Reading an antibody interface with cobalamin adenosyltransferase

The target is a cobalamin adenosyltransferase from Pseudomonadota: MSIYVTQHIIDWRAASEAVRGAMQTAERIGIRINVAIVDASGNLVAFLRAPGAFLHSIEIAIDKAYCAAGFSMPTAHLAQVLESQPPAVKACLQLRPRLVTIGGGVPIRFDGSLIGAIGVSGASEEDDIQCATAGIEAMMQLERGA

The starting binder is an antibody Fv: VH: QVQLQESGPGLVKPSETLSLTCTVSGGSISKGKYIWGWIRQPPGKGLEWIGSIDVGYETNYNPSLKSRVTISVDTSKNQFSLKMNSMTAADTAVYYCARLNLYLVSSSGGHVSQYIKYWGQGTLVTVSS VL: QSALTQPPSVSGAPGQRVAISCTGSSAYIGVNAAVHWYQQLPRTAPKLLIYGNNKRPSGVPDRFSGSQSGTSASLVITGLQPEDEADYFCQSFDNSSQRIVFGTGTKVTVL

Here is the predicted structure of the unmutated complex.
Amino acid sequence: MSIYVTQHIIDWRAASEAVRGAMQTAERIGIRINVAIVDASGNLVAFLRAPGAFLHSIEIAIDKAYCAAGFSMPTAHLAQVLESQPPAVKACLQLRPRLVTIGGGVPIRFDGSLIGAIGVSGASEEDDIQCATAGIEAMMQLERGA
Amino acid sequence: QVQLQESGPGLVKPSETLSLTCTVSGGSISKGKYIWGWIRQPPGKGLEWIGSIDVGYETNYNPSLKSRVTISVDTSKNQFSLKMNSMTAADTAVYYCARLNLYLVSSSGGHVSQYIKYWGQGTLVTVSS
Amino acid sequence: QSALTQPPSVSGAPGQRVAISCTGSSAYIGVNAAVHWYQQLPRTAPKLLIYGNNKRPSGVPDRFSGSQSGTSASLVITGLQPEDEADYFCQSFDNSSQRIVFGTGTKVTVL
């Protein structure tokens, strides 16, 4: 038995492609966003801001990515999942500074394993999610040899 | 209350493609709310997960079936579908559609599970020449 | 080979207690996973009975209970009733591979 575990984390080149893909989708649909990639441990790996995106959305995008990696689920699910928790657990989690229960954070997986997460903020929840999933798809095309 | 209803052919010839549709009523399959899945059960045998879709995010498949399975969604019709290529006699089973819920395992929110909250009635698919 | 193993059958007389075990690796049963249970009455679809190891959804009688210890989970039926004659399946989720797995199933017979 080892005193350590092996973890796969997103490479910065893949993270760069993900933020670029999310930004391209935002331009195509006419919105201005902040987009962040964290690795499987929650460390920031890549970030892009469209000029004019809401200032407070910078940290929100980073924290959406952080939550999606930490909970290993889309942030769109967090509000509902928290409602099913014991009141003390829900209250404790809601007080954490970096908890964001708004959609736009999406895990990044390879073969089911968590390697990182993307977070998008600056527009509607639906548009943020669309950009996030588009960023992941752009990155995945790189893996498939595109 | 959410209800799920499978529809599709009861008989499929070997090597053909199975196409099943699940119609959801009493709730919306709009992205960001729930996970939707397909499970099958050969007659007199156990349950096997085929795959699940988190609409707008990701689709996950049983690795043993992944090469020949596709799950898709039509949000305008409030439906999701299963296609399974290259059917054989071993694929004869009752096919269920399902709505899955996420569950936080630890009190600190460190791990996630999924369970099936609602099952469809099931539809028997027989593969026979 | 199934990742979750259950006894093929258990039986009891009305009013008695029966227990169904579900065993597997720490990826499926343990501190980082939860076990869920389904009841399948003859010729019907399965129905959620227990989720999150030990939680009963609304409408499930309190004679059904679940527990988990180590790499084993258990479903217990007290006060066994004739209508409890069914197949019971445990189920888990491996978060690292995003896979749902079911147990091998247990037929409960009421004598």

The site includes a largely helical stretch of the target, where hydrophobic Phe71, Met73, Pro74 and Val81 mix with polar His77, Gln80, Ser84 and Gln85. A strand contributes Val106, Pro107 and Arg109, and another helix adds Glu126, Ile129 and Thr133.

Binder residues are marked HC (heavy chain) or LC (light chain), and unmarked residues are the target's. Numbering runs sequentially along each chain. All structures and outcomes here are computed predictions, untested by experiment.

Do HC K31S, D54N, Y57R and S106A help or harm binding? HC Lys31 forms a salt bridge with Glu126, HC Asp54 hydrogen-bonds to His77, HC Tyr57 rests against Pro74 and Val106, and HC Ser106 grazes Gln85. The replacements are predicted to do great harm. The variant has no reliable pose, plausibly because a charge pair and an aromatic contact disappear together.

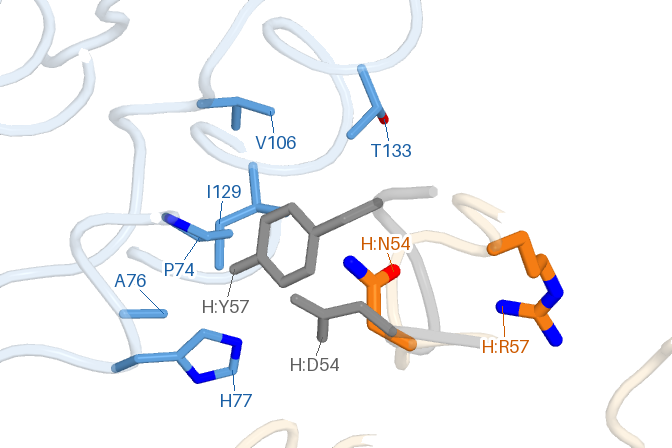
HC Y57R and D54N are overlaid on the earlier pose near Pro74, His77 and Val106, with old side chains gray, new ones orange and target residues blue. The close-ups each come from a single predicted structure, whose polar contacts are dashed; the discussion ignores those that don't recur across predictions.

Do HC Y34A, L102S and L104Q with LC S96T improve or worsen binding? HC Tyr34 contacts Gln80, HC Leu102 meets Met73 and His77, HC Leu104 meets Phe71 and Gln85, and LC Ser96 skims the Gly112 loop. They worsen predicted binding sharply, leaving the antibody's placement uncertain. Smaller or more polar side chains probably cover this partly hydrophobic surface poorly.

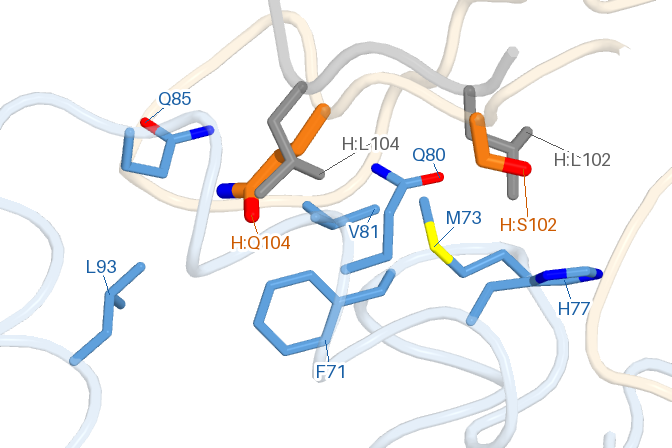
HC L102S and L104Q appear with Phe71, Met73, His77 and Gln85.

Is the binder expected to attach better after HC K31G, D54H and S107P? The first two alter the partners of Glu126 and His77, while HC Ser107 has no lasting contact. No, it is predicted to attach far less well. No dependable pose emerges, and disturbing those two polar contacts is a possible cause.

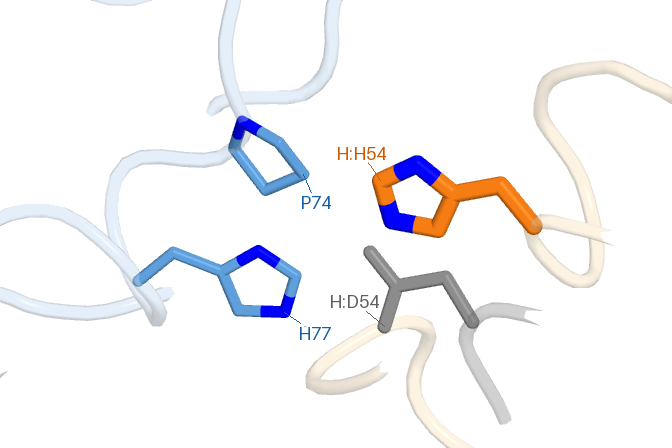
HC D54H is shown with Pro74 and His77.

Is HC G109D with LC N95I and S97R a neutral change? HC Gly109 brushes Gly70, LC Asn95 brushes Gly112, and LC Ser97 has no regular partner. No, it is predicted to be detrimental. None of the new side chains engages the target steadily, and such faint lost contacts hardly explain the decline.

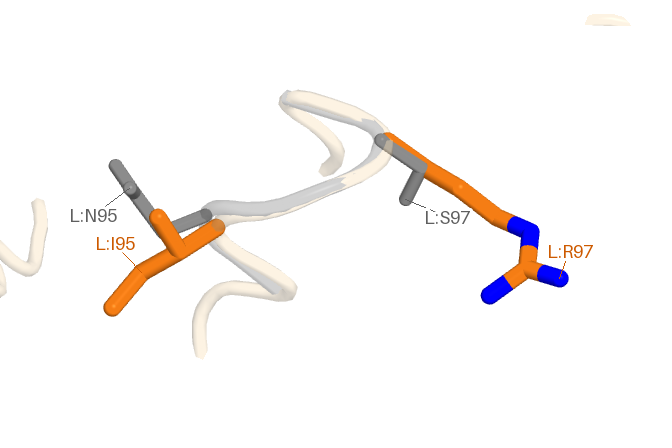
LC N95I and S97R are shown with the old binder overlaid on the new pose and no target residue in range.

After HC D54N and G56R with LC N95K and S97N, is modelled binding more or less avid? HC Asp54 bonds to His77, HC Gly56 and LC Asn95 just reach Thr133 and Gly112 respectively, and LC Ser97 holds nothing steadily. Much less avid, the prediction suggests, with no trustworthy pose. Asparagine may be a weaker partner for His77, or arginine may not fit where glycine sits.

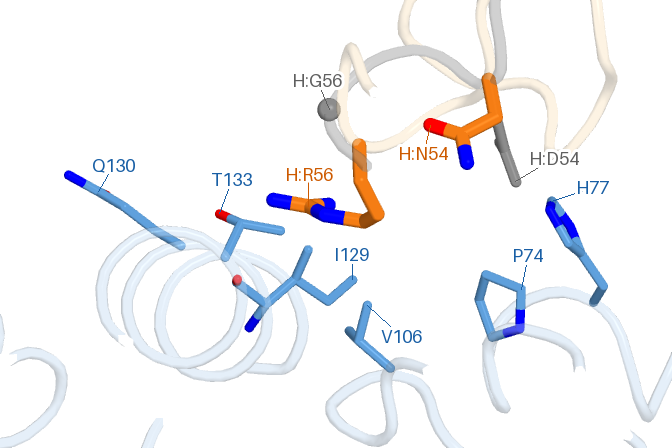
HC G56R and D54N are overlaid on the earlier pose near His77, Ile129 and Thr133.

Do HC D54A and L104Y with LC S96P help or harm? The old residues touch, in order, His77, Phe71 with Gln85, and, faintly, the Gly112 loop. They harm modelled binding severely, and the pose is unresolved. Alanine cannot supply the side-chain hydrogen bond, and tyrosine might crowd the space beside Phe71.

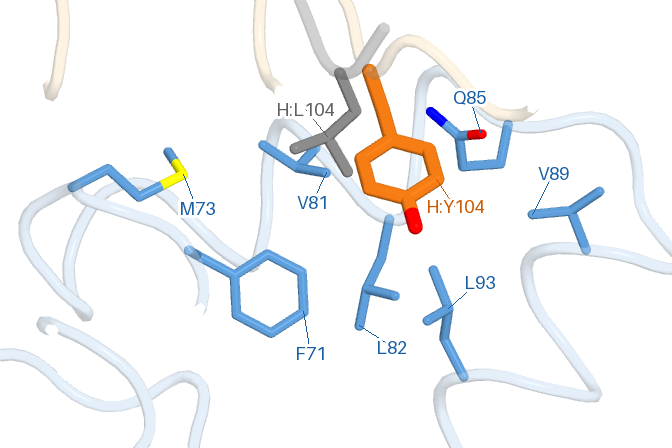
HC L104Y appears among Phe71, Val81, Gln85 and Leu93.

Is binding improved or worsened by HC K33Y, G56N and H111F? HC Lys33 lightly touches His77, HC Gly56 grazes Thr133, and HC His111 lacks a stable contact. Predicted binding is greatly worsened. Without a credible pose the contacts offer no explanation, though added bulk could distort the loops.

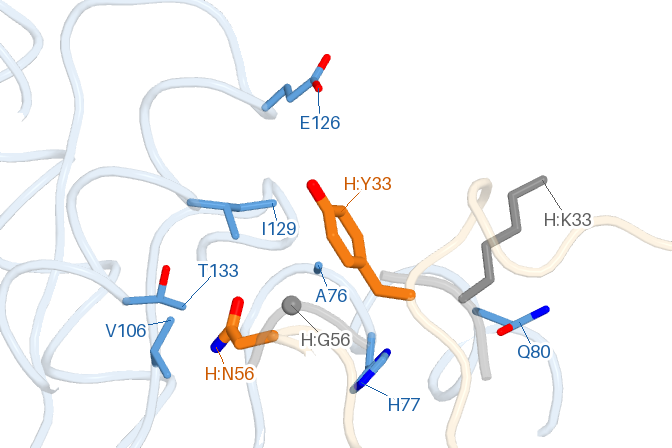
HC K33Y and G56N are overlaid on the earlier pose near His77 and Thr133.

Is the antibody expected to attach better with HC G32Y, Y103L and S107P plus LC Q98R? The HC Gly32 backbone hydrogen-bonds to His77, LC Gln98 lies against Arg109, and the other two have no steady partners. Yes, it is predicted to attach far better, and all four replacements carry forward in the best design so far.

HC Tyr32 now lies against Glu126 and Ile129, while HC Lys31 stops packing against Glu126. HC Leu103 and HC Pro107 make no lasting contact, and LC Arg98 puts a like charge near Arg109. The ring, covering surface that glycine cannot, is a plausible contributor, but no variant isolates it.

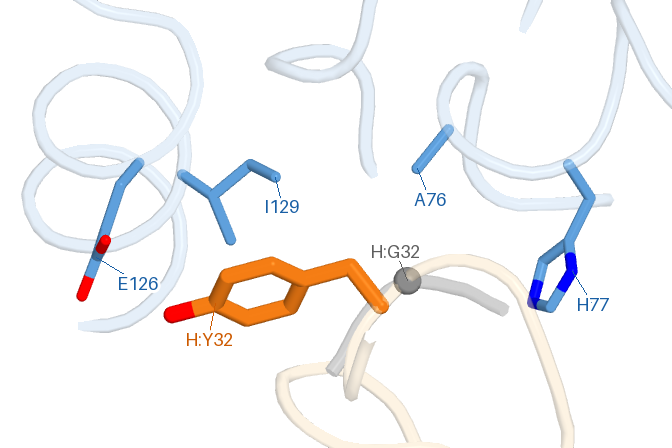
HC G32Y is shown with His77, Glu126 and Ile129.

Are HC Y34E, I35L, D54Y and Y57F neutral for this new design? HC Tyr34 meets Gln80, HC Ile35 and HC Asp54 meet His77, and HC Tyr57 spans Pro74, Val106 and Pro107. No, they are computed to be highly detrimental. The pose becomes unreliable, perhaps because the partners of His77 and Gln80 change at once.

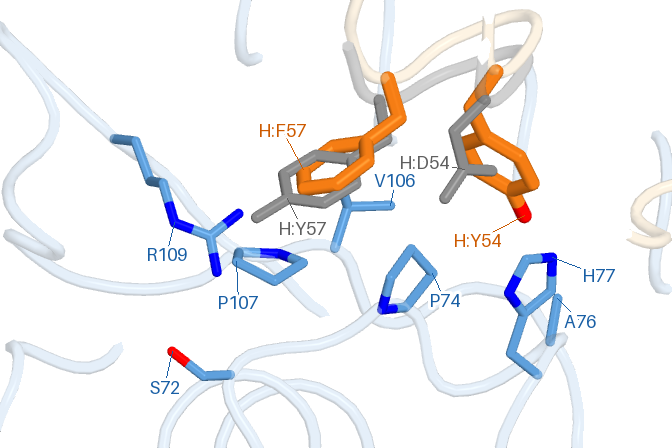
HC Y57F and D54Y appear with Pro74, His77, Val106 and Pro107.

Do HC Y57N, E58N, L103V and L104E make computed binding more or less avid? HC Tyr57 covers Pro74, Val106 and Pro107, HC Leu104 touches Phe71, and the other two lack steady contacts. Far less avid, by prediction, with no settled placement. Asparagine and glutamate are probably poor substitutes against these two nonpolar patches.

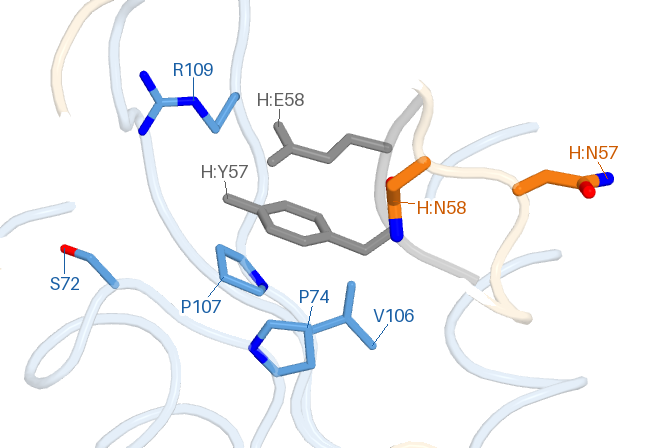
HC Y57N and E58N are overlaid on the earlier pose near Pro74, Val106 and Pro107.

Do HC N101D and L102G with LC K55Q help or harm? HC Asn101 contacts Gln80, HC Leu102 contacts Met73 and His77, and LC Lys55 has no consistent partner. They help predicted binding, and this variant becomes the best design so far.

HC Asp101 stays against Gln80, the HC Gly102 backbone hydrogen-bonds to it, and LC Gln55 grazes Pro86. Elsewhere, HC Leu103 gains contact with Ser84, HC Val112 with Met73, and HC Tyr115 hydrogen-bonds to Ser84. Glycine may let the third HC binding loop settle against the helix, although credit belongs to the three replacements together.

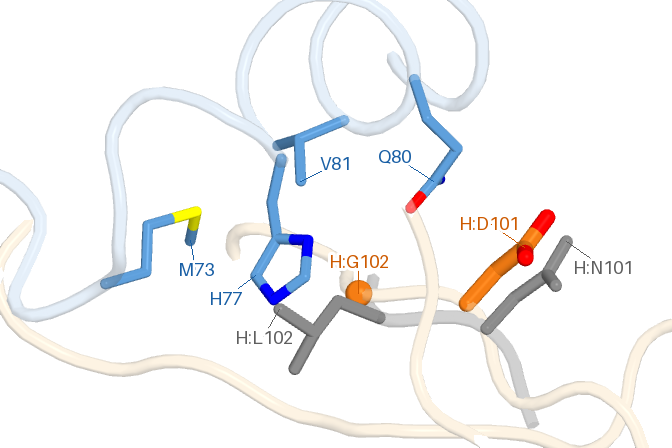
HC L102G and N101D are shown with Met73, His77, Gln80 and Val81.

Do HC Y32W, Y34N, D54W and L103Y improve or worsen matters? The old residues touch, in order, Glu126 with Ile129, Gln80, His77 and Ser84. They worsen computed binding greatly.

HC Trp32 reaches Pro74, Val106 and Ile129, HC Trp54 covers Met73, Pro74 and His77, and HC Tyr103 meets Ser84 and Gln85. However, HC Asn34 only brushes His77 and Gln80, and the hydrogen bonds from HC Asp54 to His77 and HC Gly56 to Thr133 vanish. Extra aromatic packing apparently fails to repay those losses.

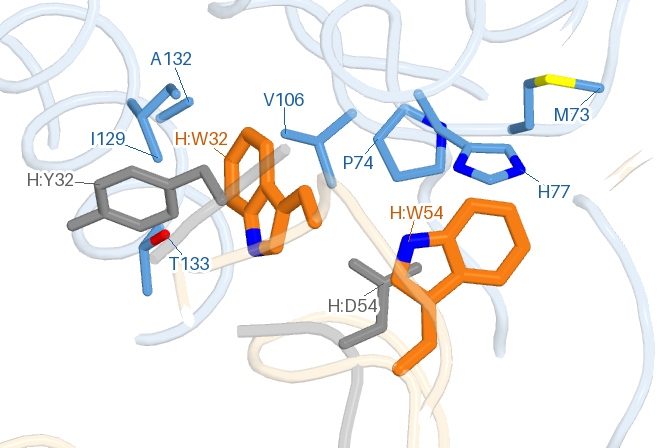
HC Y32W and D54W appear with Met73, Pro74, His77, Val106 and Ile129.

Is predicted attachment better after HC Y32S, K33S, Y34L and L104V? HC Tyr32 covers Glu126 and Ile129, the HC Lys33 backbone bonds to His77, HC Tyr34 meets Gln80, and HC Leu104 meets Phe71, Val81 and Gln85. No, it is expected to be much poorer. The pose is uncertain, and shrinking all four side chains likely leaves gaps.

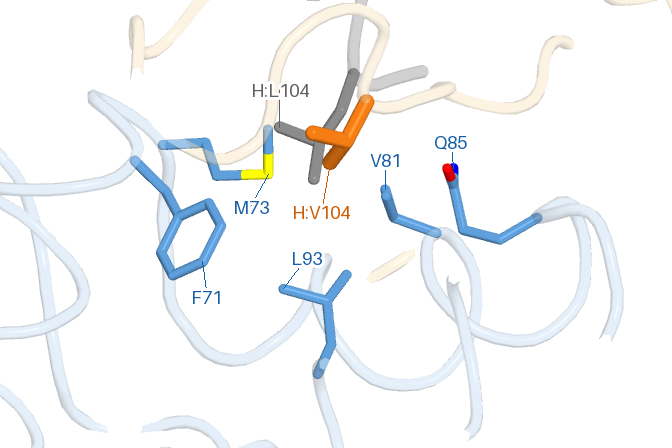
HC L104V is shown with Phe71, Val81 and Gln85.

Is the combination HC Y32D, D54F and G102E neutral? HC Tyr32 rests on Glu126 and Ile129, while HC Asp54 and HC Gly102 hydrogen-bond to His77 and Gln80 respectively. No, it is strongly detrimental in the prediction, which yields no firm pose. HC Asp32 may repel Glu126, phenylalanine cannot keep the His77 bond, and glutamate could strain the loop.

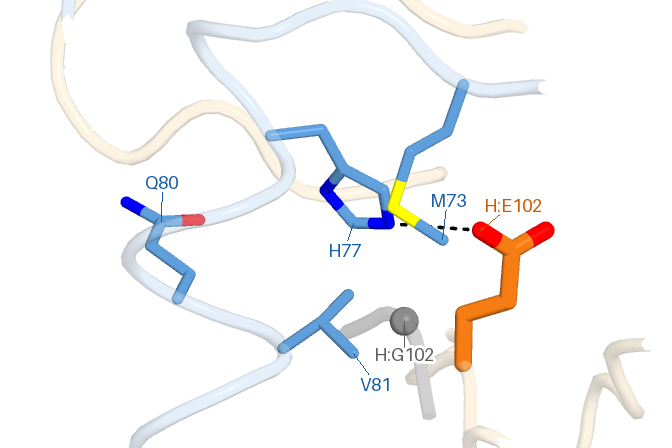
HC G102E appears with Met73, His77, Gln80 and Val81.

After HC Y34F and L103R with LC Y51L, is the antibody predicted to bind more or less avidly? HC Tyr34 touches Gln80, HC Leu103 touches Ser84, and the framework residue LC Tyr51 both contacts Ser84 and bonds to its backbone. Apparently neither, as computed binding is about the same, and the replacements are not kept.

HC Phe34 still meets Gln80, suggesting the hydroxyl is dispensable. HC Arg103 bonds to the Ser84 backbone, while LC Leu51 scarcely reaches that residue. HC Gly102 gains a bond to Ser84 as HC Tyr115 loses one, and HC Ile35 gains His77 as HC Leu104 loses Val81. These exchanges may cancel.

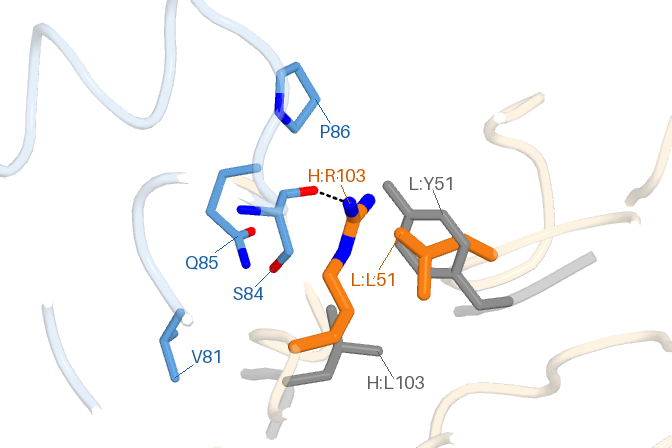
HC L103R and LC Y51L are shown with Ser84, Gln85 and Pro86.

Do HC Y32L, Y34F, Y57N and L104H help or harm? HC Tyr32 covers Glu126 and Ile129, HC Tyr34 meets Gln80, HC Tyr57 spans Pro74 and the strand, and HC Leu104 meets Phe71, Val81 and Gln85. They harm predicted binding badly, leaving no convincing pose. Since HC Phe34 is tolerated in the previous variant, suspicion falls on the two lost rings and the more polar histidine.

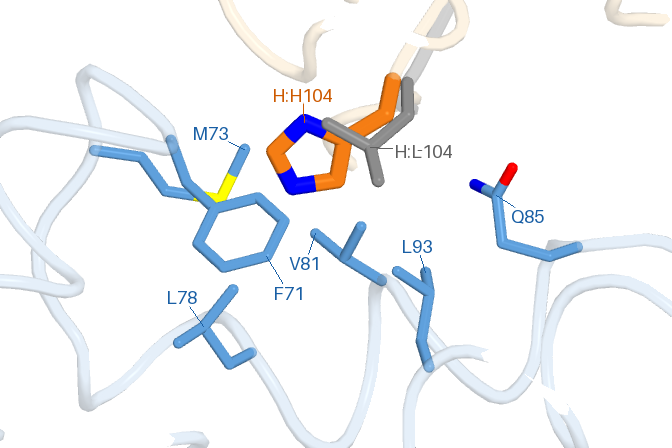
HC L104H is overlaid on the earlier pose near Phe71, Val81 and Gln85.

The best design overall carries HC G32Y, N101D, L102G, Y103L and S107P with LC K55Q and Q98R. It has a confidently modelled interface and is predicted to bind far better than the start.

Its sequence is: VH: QVQLQESGPGLVKPSETLSLTCTVSGGSISKYKYIWGWIRQPPGKGLEWIGSIDVGYETNYNPSLKSRVTISVDTSKNQFSLKMNSMTAADTAVYYCARLDGLLVSPSGGHVSQYIKYWGQGTLVTVSS VL: QSALTQPPSVSGAPGQRVAISCTGSSAYIGVNAAVHWYQQLPRTAPKLLIYGNNQRPSGVPDRFSGSQSGTSASLVITGLQPEDEADYFCQSFDNSSRRIVFGTGTKVTVL

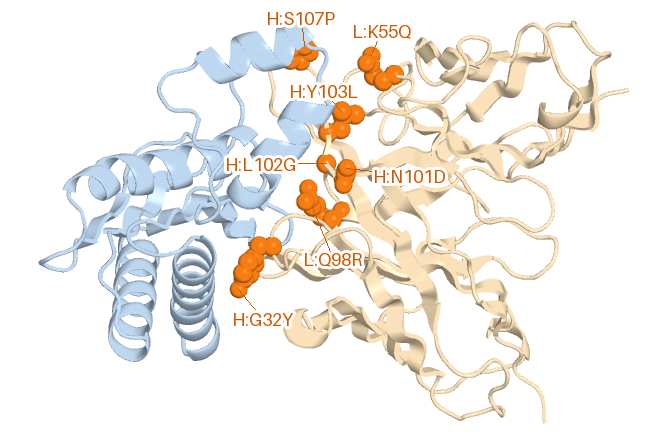
The whole final complex shows the target in pale blue, the binder in pale orange and side chains that differ from the start as orange spheres.

For this target, the predictions favor tyrosine at HC 32 against Glu126 and Ile129, tyrosine at HC 57 across Pro74 and the strand, and leucine at HC 104 beside Phe71 and Val81. Between these patches they favor aspartate at HC 54 for His77, and an aromatic ring at HC 34 with HC Asp101 and HC Gly102 for Gln80. Backbone bonds from HC Lys33 and HC Gly56 add support, while the partners of Ser84 appear more exchangeable.

They argue against shrinking the main packing residues, putting charge on the hydrophobic patches, or trading hydrogen bonds for bulk. Every variant that replaces HC Tyr32, HC Asp54, HC Tyr57 or HC Leu104 is predicted to bind far worse. Each of those also carries other replacements, so the case for keeping these four is an inference from the pattern.